Side-chain swaps in a minibinder against a response regulator

The target is a response regulator, a kind of protein used in two-component signalling.

Target sequence: MEFGHVGRVVVADDEPVVRRGLRTSVESTGEFHVVAEAADGHEAVEAVRTHLPDILLLDIHMPRMSGPEATAALRSPDSGAVVHIVVTTGVGLDADVEQALALGADAFLPKGAPREEVLAALRAVQEGDAALSPQVLRHVLDALGTPAAAQRRQARERLDVLSAREAEVLGLVAEGLTNREIGERLQLAQEEVKDRIGLMLAELDAANRLQLALLAHTAAGPEAEGAPQ

Starting binder sequence: SEKMEEMIDFAEEVTDGLIEKNDENYDNGIDDIDYMFGYMDQYLNYFKNYFDIDDPEVDEDDKEFYEGLKEYLKGLIKYLFAQR

The site combines helical target residues, including Val17, Val18, Arg20, Thr24 and Arg115, with loops around Glu15, Val91 and Gly112. The 84-residue minibinder faces it mainly with its first two helices. Nothing here comes from experiment: structures and binding effects alike are computed predictions.

Each mutant carries one swap in the binder and is compared with the reference, the best design so far, which at first is the starting sequence.

Is Y39K a neutral change as far as binding goes? Yes, it is predicted to be neutral. Tyr39, on the binder's second helix, has no steady partner, while lysine forms a salt bridge with target Glu15. The new ion pair brings no clear benefit, and the reference stands.

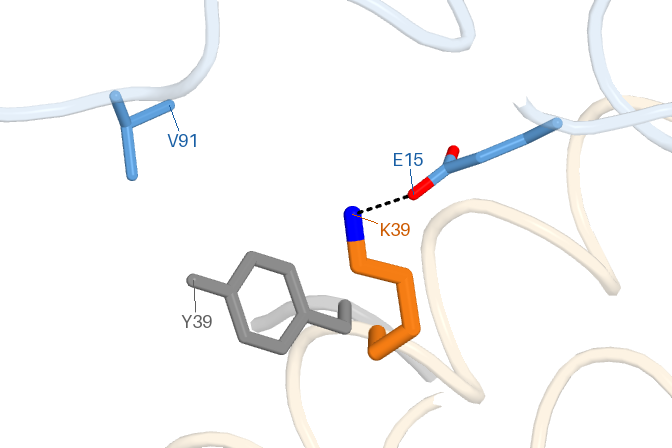
Y39K near target Glu15 and Val91, with the old side chain gray, the new one orange and target residues blue. In every panel, a dashed line is a polar contact in that particular model; some don't hold up in repeat predictions, and the text doesn't count them.

Is binding lost with E13L? Yes, predicted binding declines. Glu13, on the binder's first helix, pairs with target Arg20, and with leucine the binder cannot be placed reliably. Losing the negative charge is the likely cause, and Glu13 stays.

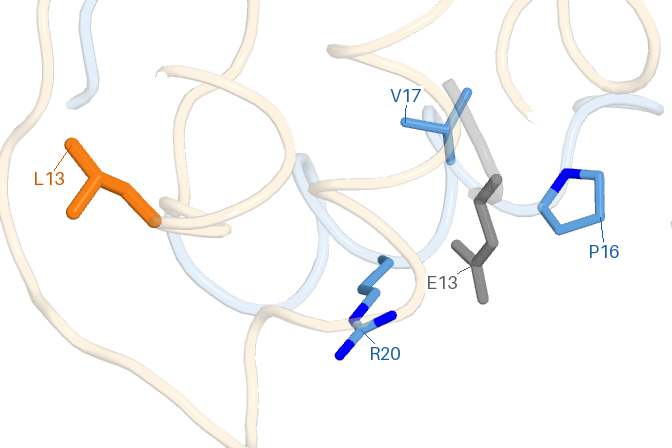
E13L laid onto the reference pose, with target Pro16, Val17 and Arg20.

Which direction does affinity move with E6W? Downward, in the prediction. Glu6, also on the binder's first helix, makes another salt bridge with target Arg20. A bulky, uncharged tryptophan cannot replace that pairing, which may explain the mutant's uncertain pose. The swap is dropped.

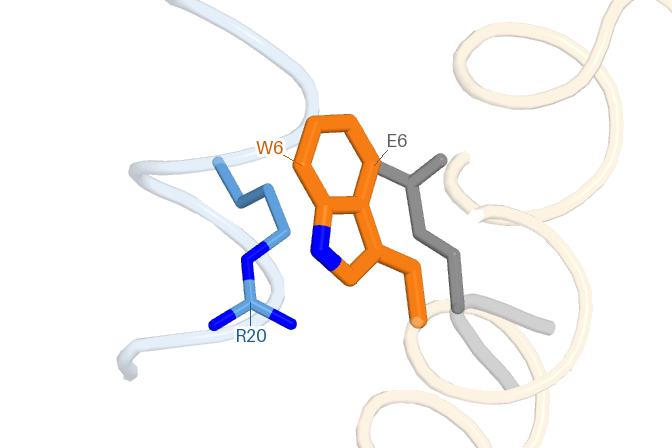
E6W beside target Arg20.

Is K21Q neutral for binding? No, it is predicted to be detrimental. Lys21, on the binder's first helix, only grazes target Glu15, yet glutamine leaves no dependable pose. Attraction between the opposite charges may matter even without close contact. Lys21 stays.

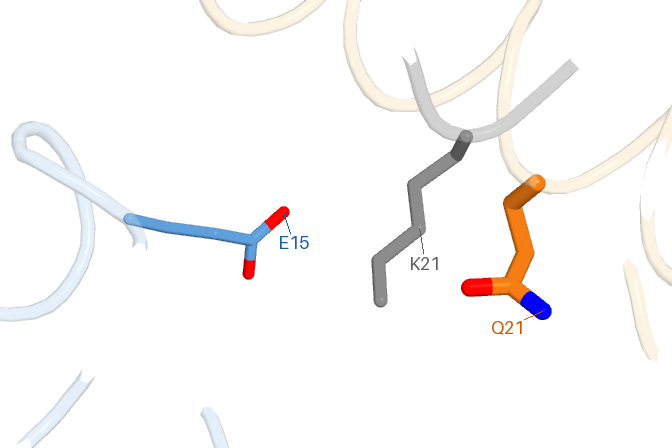
K21Q beside target Glu15.

Is binding lost with F10V? Yes, modelled binding weakens. Phe10, on the binder's first helix, lies against target Val17 and Arg20. Valine is probably too short to cover that surface, and the mutant's placement is uncertain. The reference is unchanged.

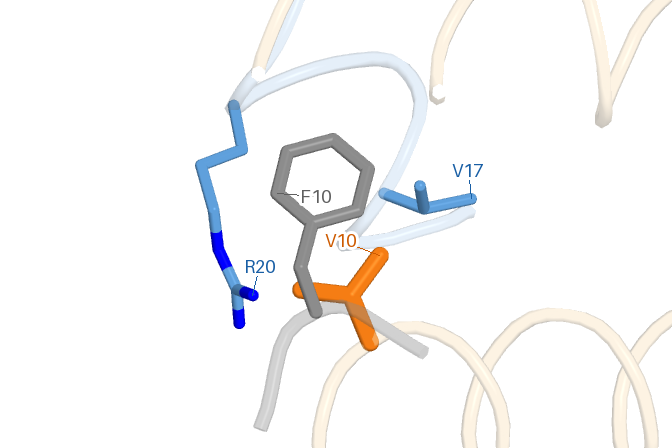
F10V with target Val17 and Arg20.

Which way does affinity go with N45T? It is predicted to fall. Asn45, on the binder's second helix, rests against target Gly112, whereas threonine yields no trustworthy complex. Branching near the backbone may fit poorly here, and Asn45 is retained.

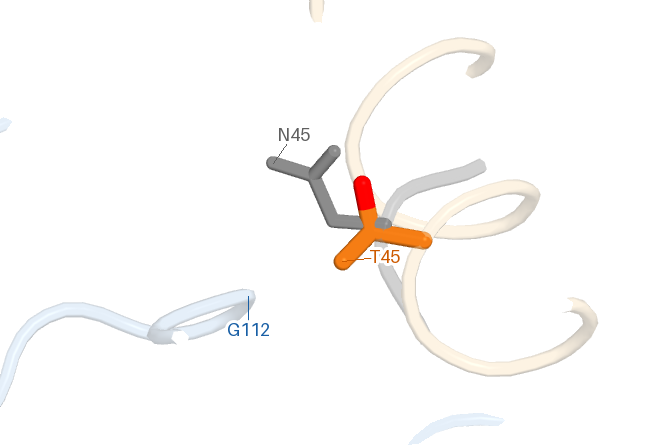
N45T beside target Gly112.

Is Q42G a neutral change? No, computed binding suffers. Gln42, on the binder's second helix, leans on target Lys111, and with glycine the pose is unresolved. Removing the side chain presumably costs that packing and may loosen the helix. The swap is discarded.

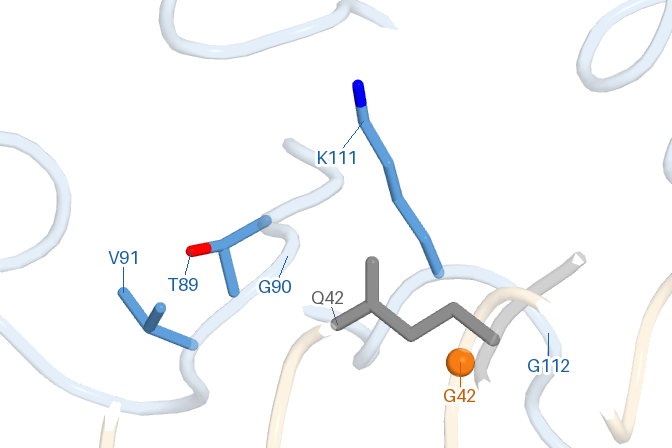
Q42G among target Thr89, Gly90, Val91, Lys111 and Gly112.

Is binding lost with F10S? Yes, it is expected to decline. Small, polar serine replaces the ring that covers target Val17 and Arg20, and no reliable pose emerges. Together with the valine result, this suggests that binder position 10 needs a large hydrophobic group. Phe10 stays.

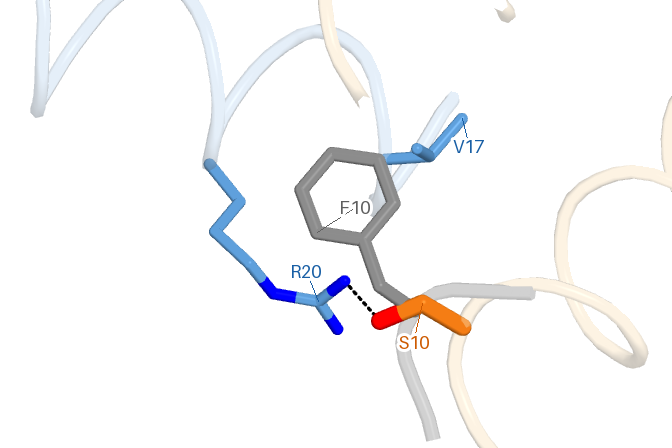
F10S with target Val17 and Arg20.

Which direction does affinity take with N45L? Downward, by prediction, so the swap is dropped. Binder Asn45 touches target Gly112, but leucine leaves the binding mode in doubt. Since threonine also does worse, asparagine's polar amide may be what suits this stretch of target backbone.

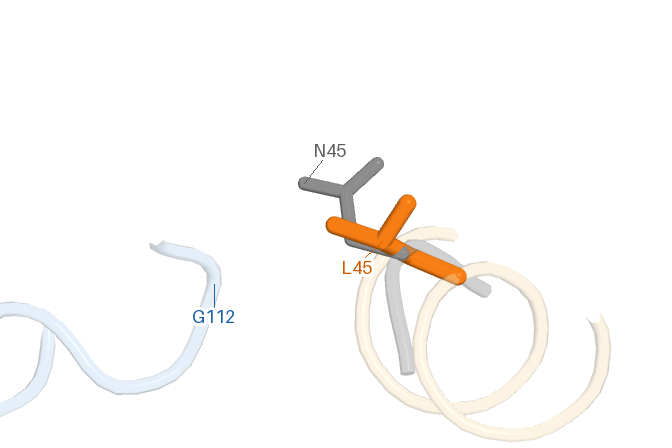
N45L beside target Gly112.

Is Y50E neutral as far as binding goes? No, it is predicted to be highly beneficial. Tyr50, on the binder's second helix, lies against target Arg20 and Thr24. Glutamate still touches Thr24, while adding a hydrogen bond to it and a salt bridge with Arg20. A carboxylate apparently matches this charged, polar patch much better than a ring does. This mutant becomes the reference.

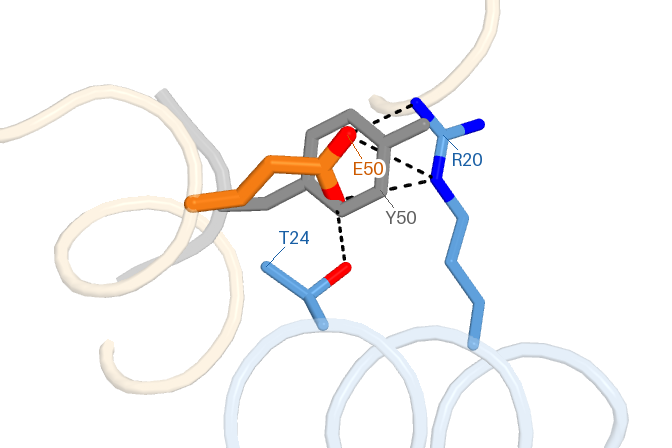
Y50E with target Arg20 and Thr24.

Is binding lost with Q42I? No, predicted binding improves. Where binder Gln42 meets target Lys111, isoleucine packs against both Lys111 and Gly90. Elsewhere, binder Lys21 gains a salt bridge with target Glu15. Given the earlier loss with glycine, filling the space between these target loops seems to help. Q42I joins Y50E in the reference.

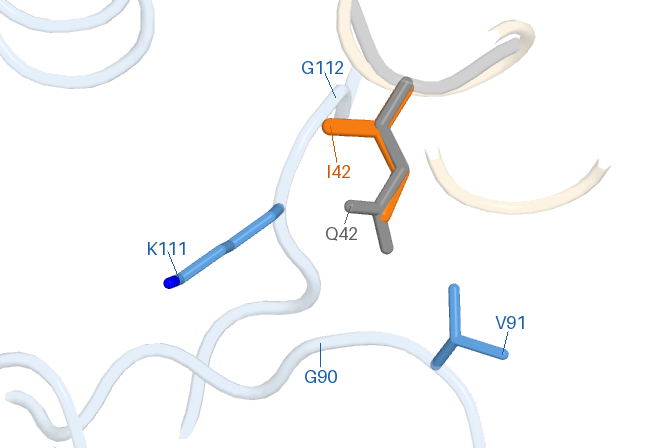
Q42I among target Gly90, Val91, Lys111 and Gly112.

Which way does affinity move with G38I? Sharply downward, in the prediction. Gly38, on the binder's second helix, just brushes target Val91. Isoleucine presses on target Gly90, and the binder shifts. Its Ile42 loses target Lys111 and its Tyr43 loses target Glu15, although its Tyr39 picks up Glu15 and Val17. The added bulk probably pushes the helix out of place, and Gly38 stays.

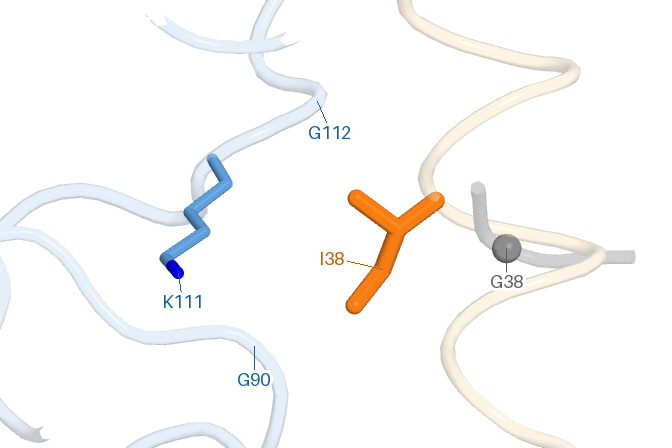
G38I with the old binder laid onto the new pose, showing target Gly90, Lys111 and Gly112.

Is Y39L a neutral change? Yes, modelled binding is about the same. In the current reference, binder Tyr39 rests on target Val91, while leucine only skims Val91 and Glu15. As with lysine earlier, the ring appears dispensable, but with no gain the reference keeps it.

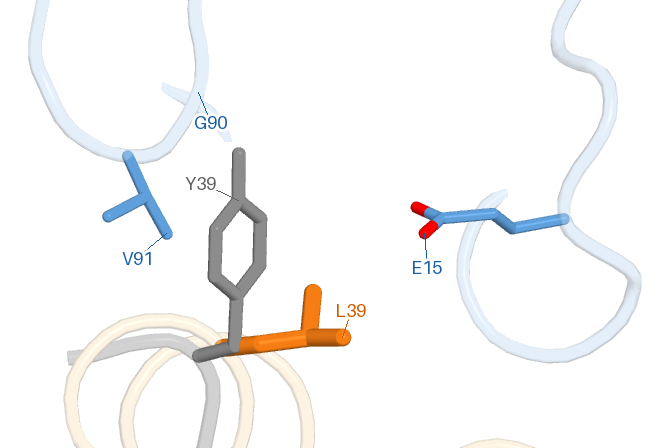
Y39L near target Glu15, Gly90 and Val91.

Is binding lost with Y35A? No, it is predicted to be preserved. Tyr35, on the binder's second helix, sits against target Val91, which alanine hardly reaches. That contact seems to contribute little. The reference stands.

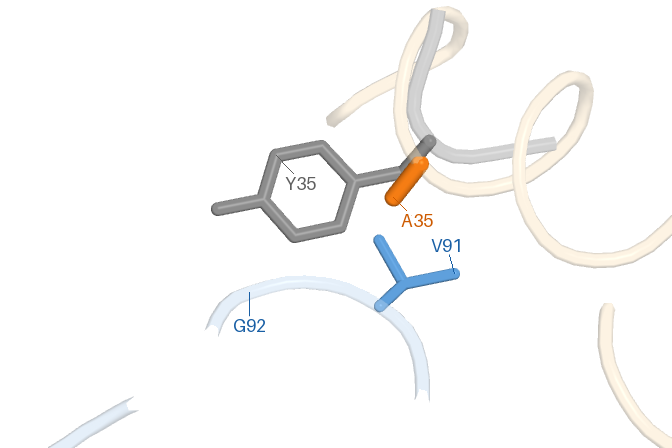
Y35A near target Val91 and Gly92.

Which direction does affinity move with D9T? Nowhere; predicted affinity stays put. At this position on the binder's first helix, both aspartate and threonine make only glancing contact with target Arg20, so the charge may be too peripheral to matter. Binder Asn45 gains a hydrogen bond to the backbone of target Gly112, but the swap is not carried forward.

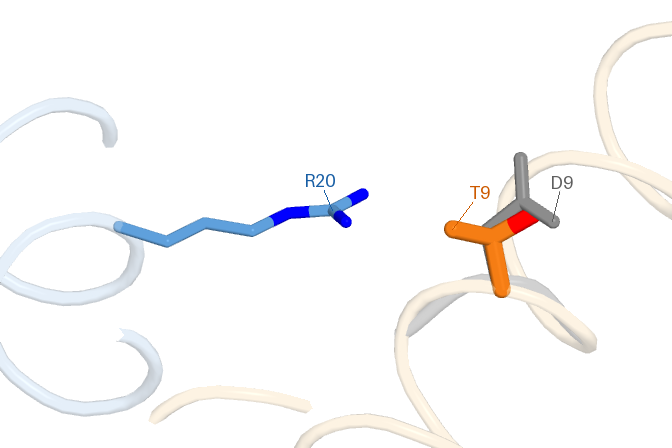
D9T beside target Arg20.

Is N49V neutral for binding? No, it is computed to be detrimental. Asn49, on the binder's second helix, hydrogen-bonds to the backbone of target Ala113 and lies against target Arg115. Valine keeps only the hydrogen bond from its own backbone to Arg115, and binder Glu50 stops packing against target Thr24. These losses apparently outweigh a hydrogen bond gained between binder Asn45 and target Gly112. Asn49 stays.

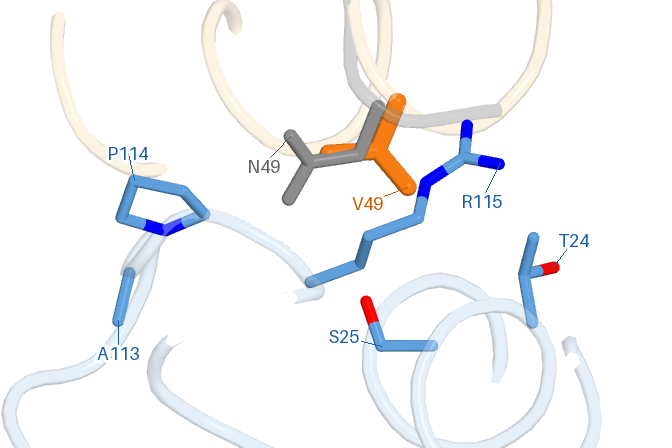
N49V among target Thr24, Ser25, Ala113, Pro114 and Arg115.

Is binding lost with Y46F? No, it holds in the prediction. Tyr46, on the binder's second helix, nestles among target Val18, Gly21, Leu22, Lys111 and Gly112. Phenylalanine keeps that packing and gives up the hydrogen bond to the Gly112 backbone, suggesting that the hydroxyl adds little. The reference retains tyrosine.

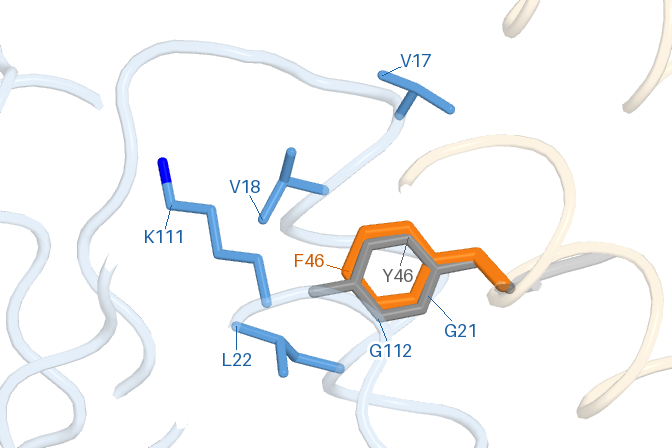
Y46F among target Val17, Val18, Gly21, Leu22, Lys111 and Gly112.

Which way does affinity go with N25L? Upward, by prediction. Neither asparagine nor leucine at this position on the binder's first helix touches the target steadily, so direct contacts do not explain the result. Binder Tyr39 and Asn45 gain hydrogen bonds to the backbones of target Val91 and Gly112, respectively. Leucine favors helices and may steady the binder. The swap is kept.

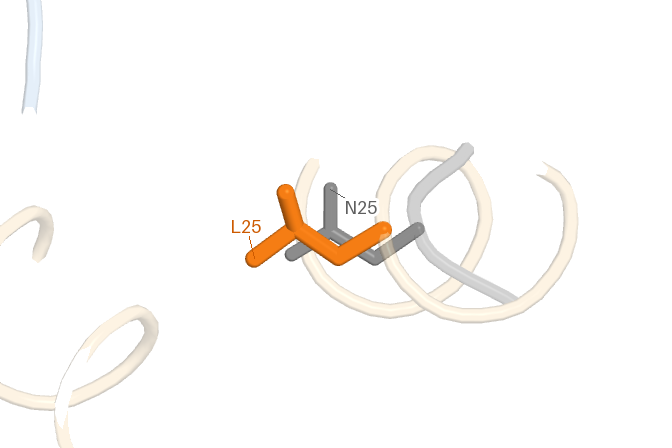
N25L, with no target residue close enough to be drawn.

The best design overall carries Y50E, Q42I and N25L. It is predicted to bind far better than the start, and its interface is modelled with confidence.

Final binder sequence: SEKMEEMIDFAEEVTDGLIEKNDELYDNGIDDIDYMFGYMDIYLNYFKNEFDIDDPEVDEDDKEFYEGLKEYLKGLIKYLFAQR

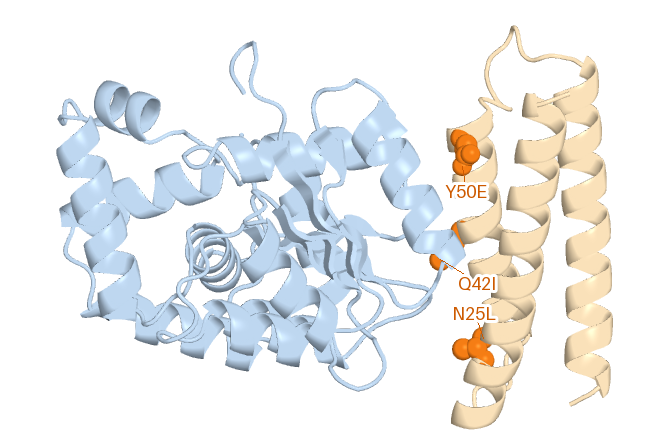
The whole final complex, with the target pale blue, the binder pale orange and the side chains from N25L, Q42I and Y50E as orange spheres.

Around target Arg20, the predictions favor glutamates at binder positions 13 and 50, with the large ring of Phe10 covering Arg20 and Val17. Binder Glu6 matters in the starting design, although its salt bridge is absent from the final interface. Target Glu15 is met by binder Lys21 and Tyr43, and target Arg115 by binder Asp52, though no swap tests Tyr43 or Asp52.

Along the target loops, the predictions favor isoleucine at binder position 42 and asparagines at 45 and 49, whose amides can bond to the target backbone. Either tyrosine or phenylalanine serves at 46, leucine is preferred away from the interface at 25, and positions 9, 35 and 39 tolerate the swaps tried. The predictions argue against adding bulk at 38, shrinking 10 or 42, replacing those two asparagines, and removing the charges that pair with target Arg20 and Glu15.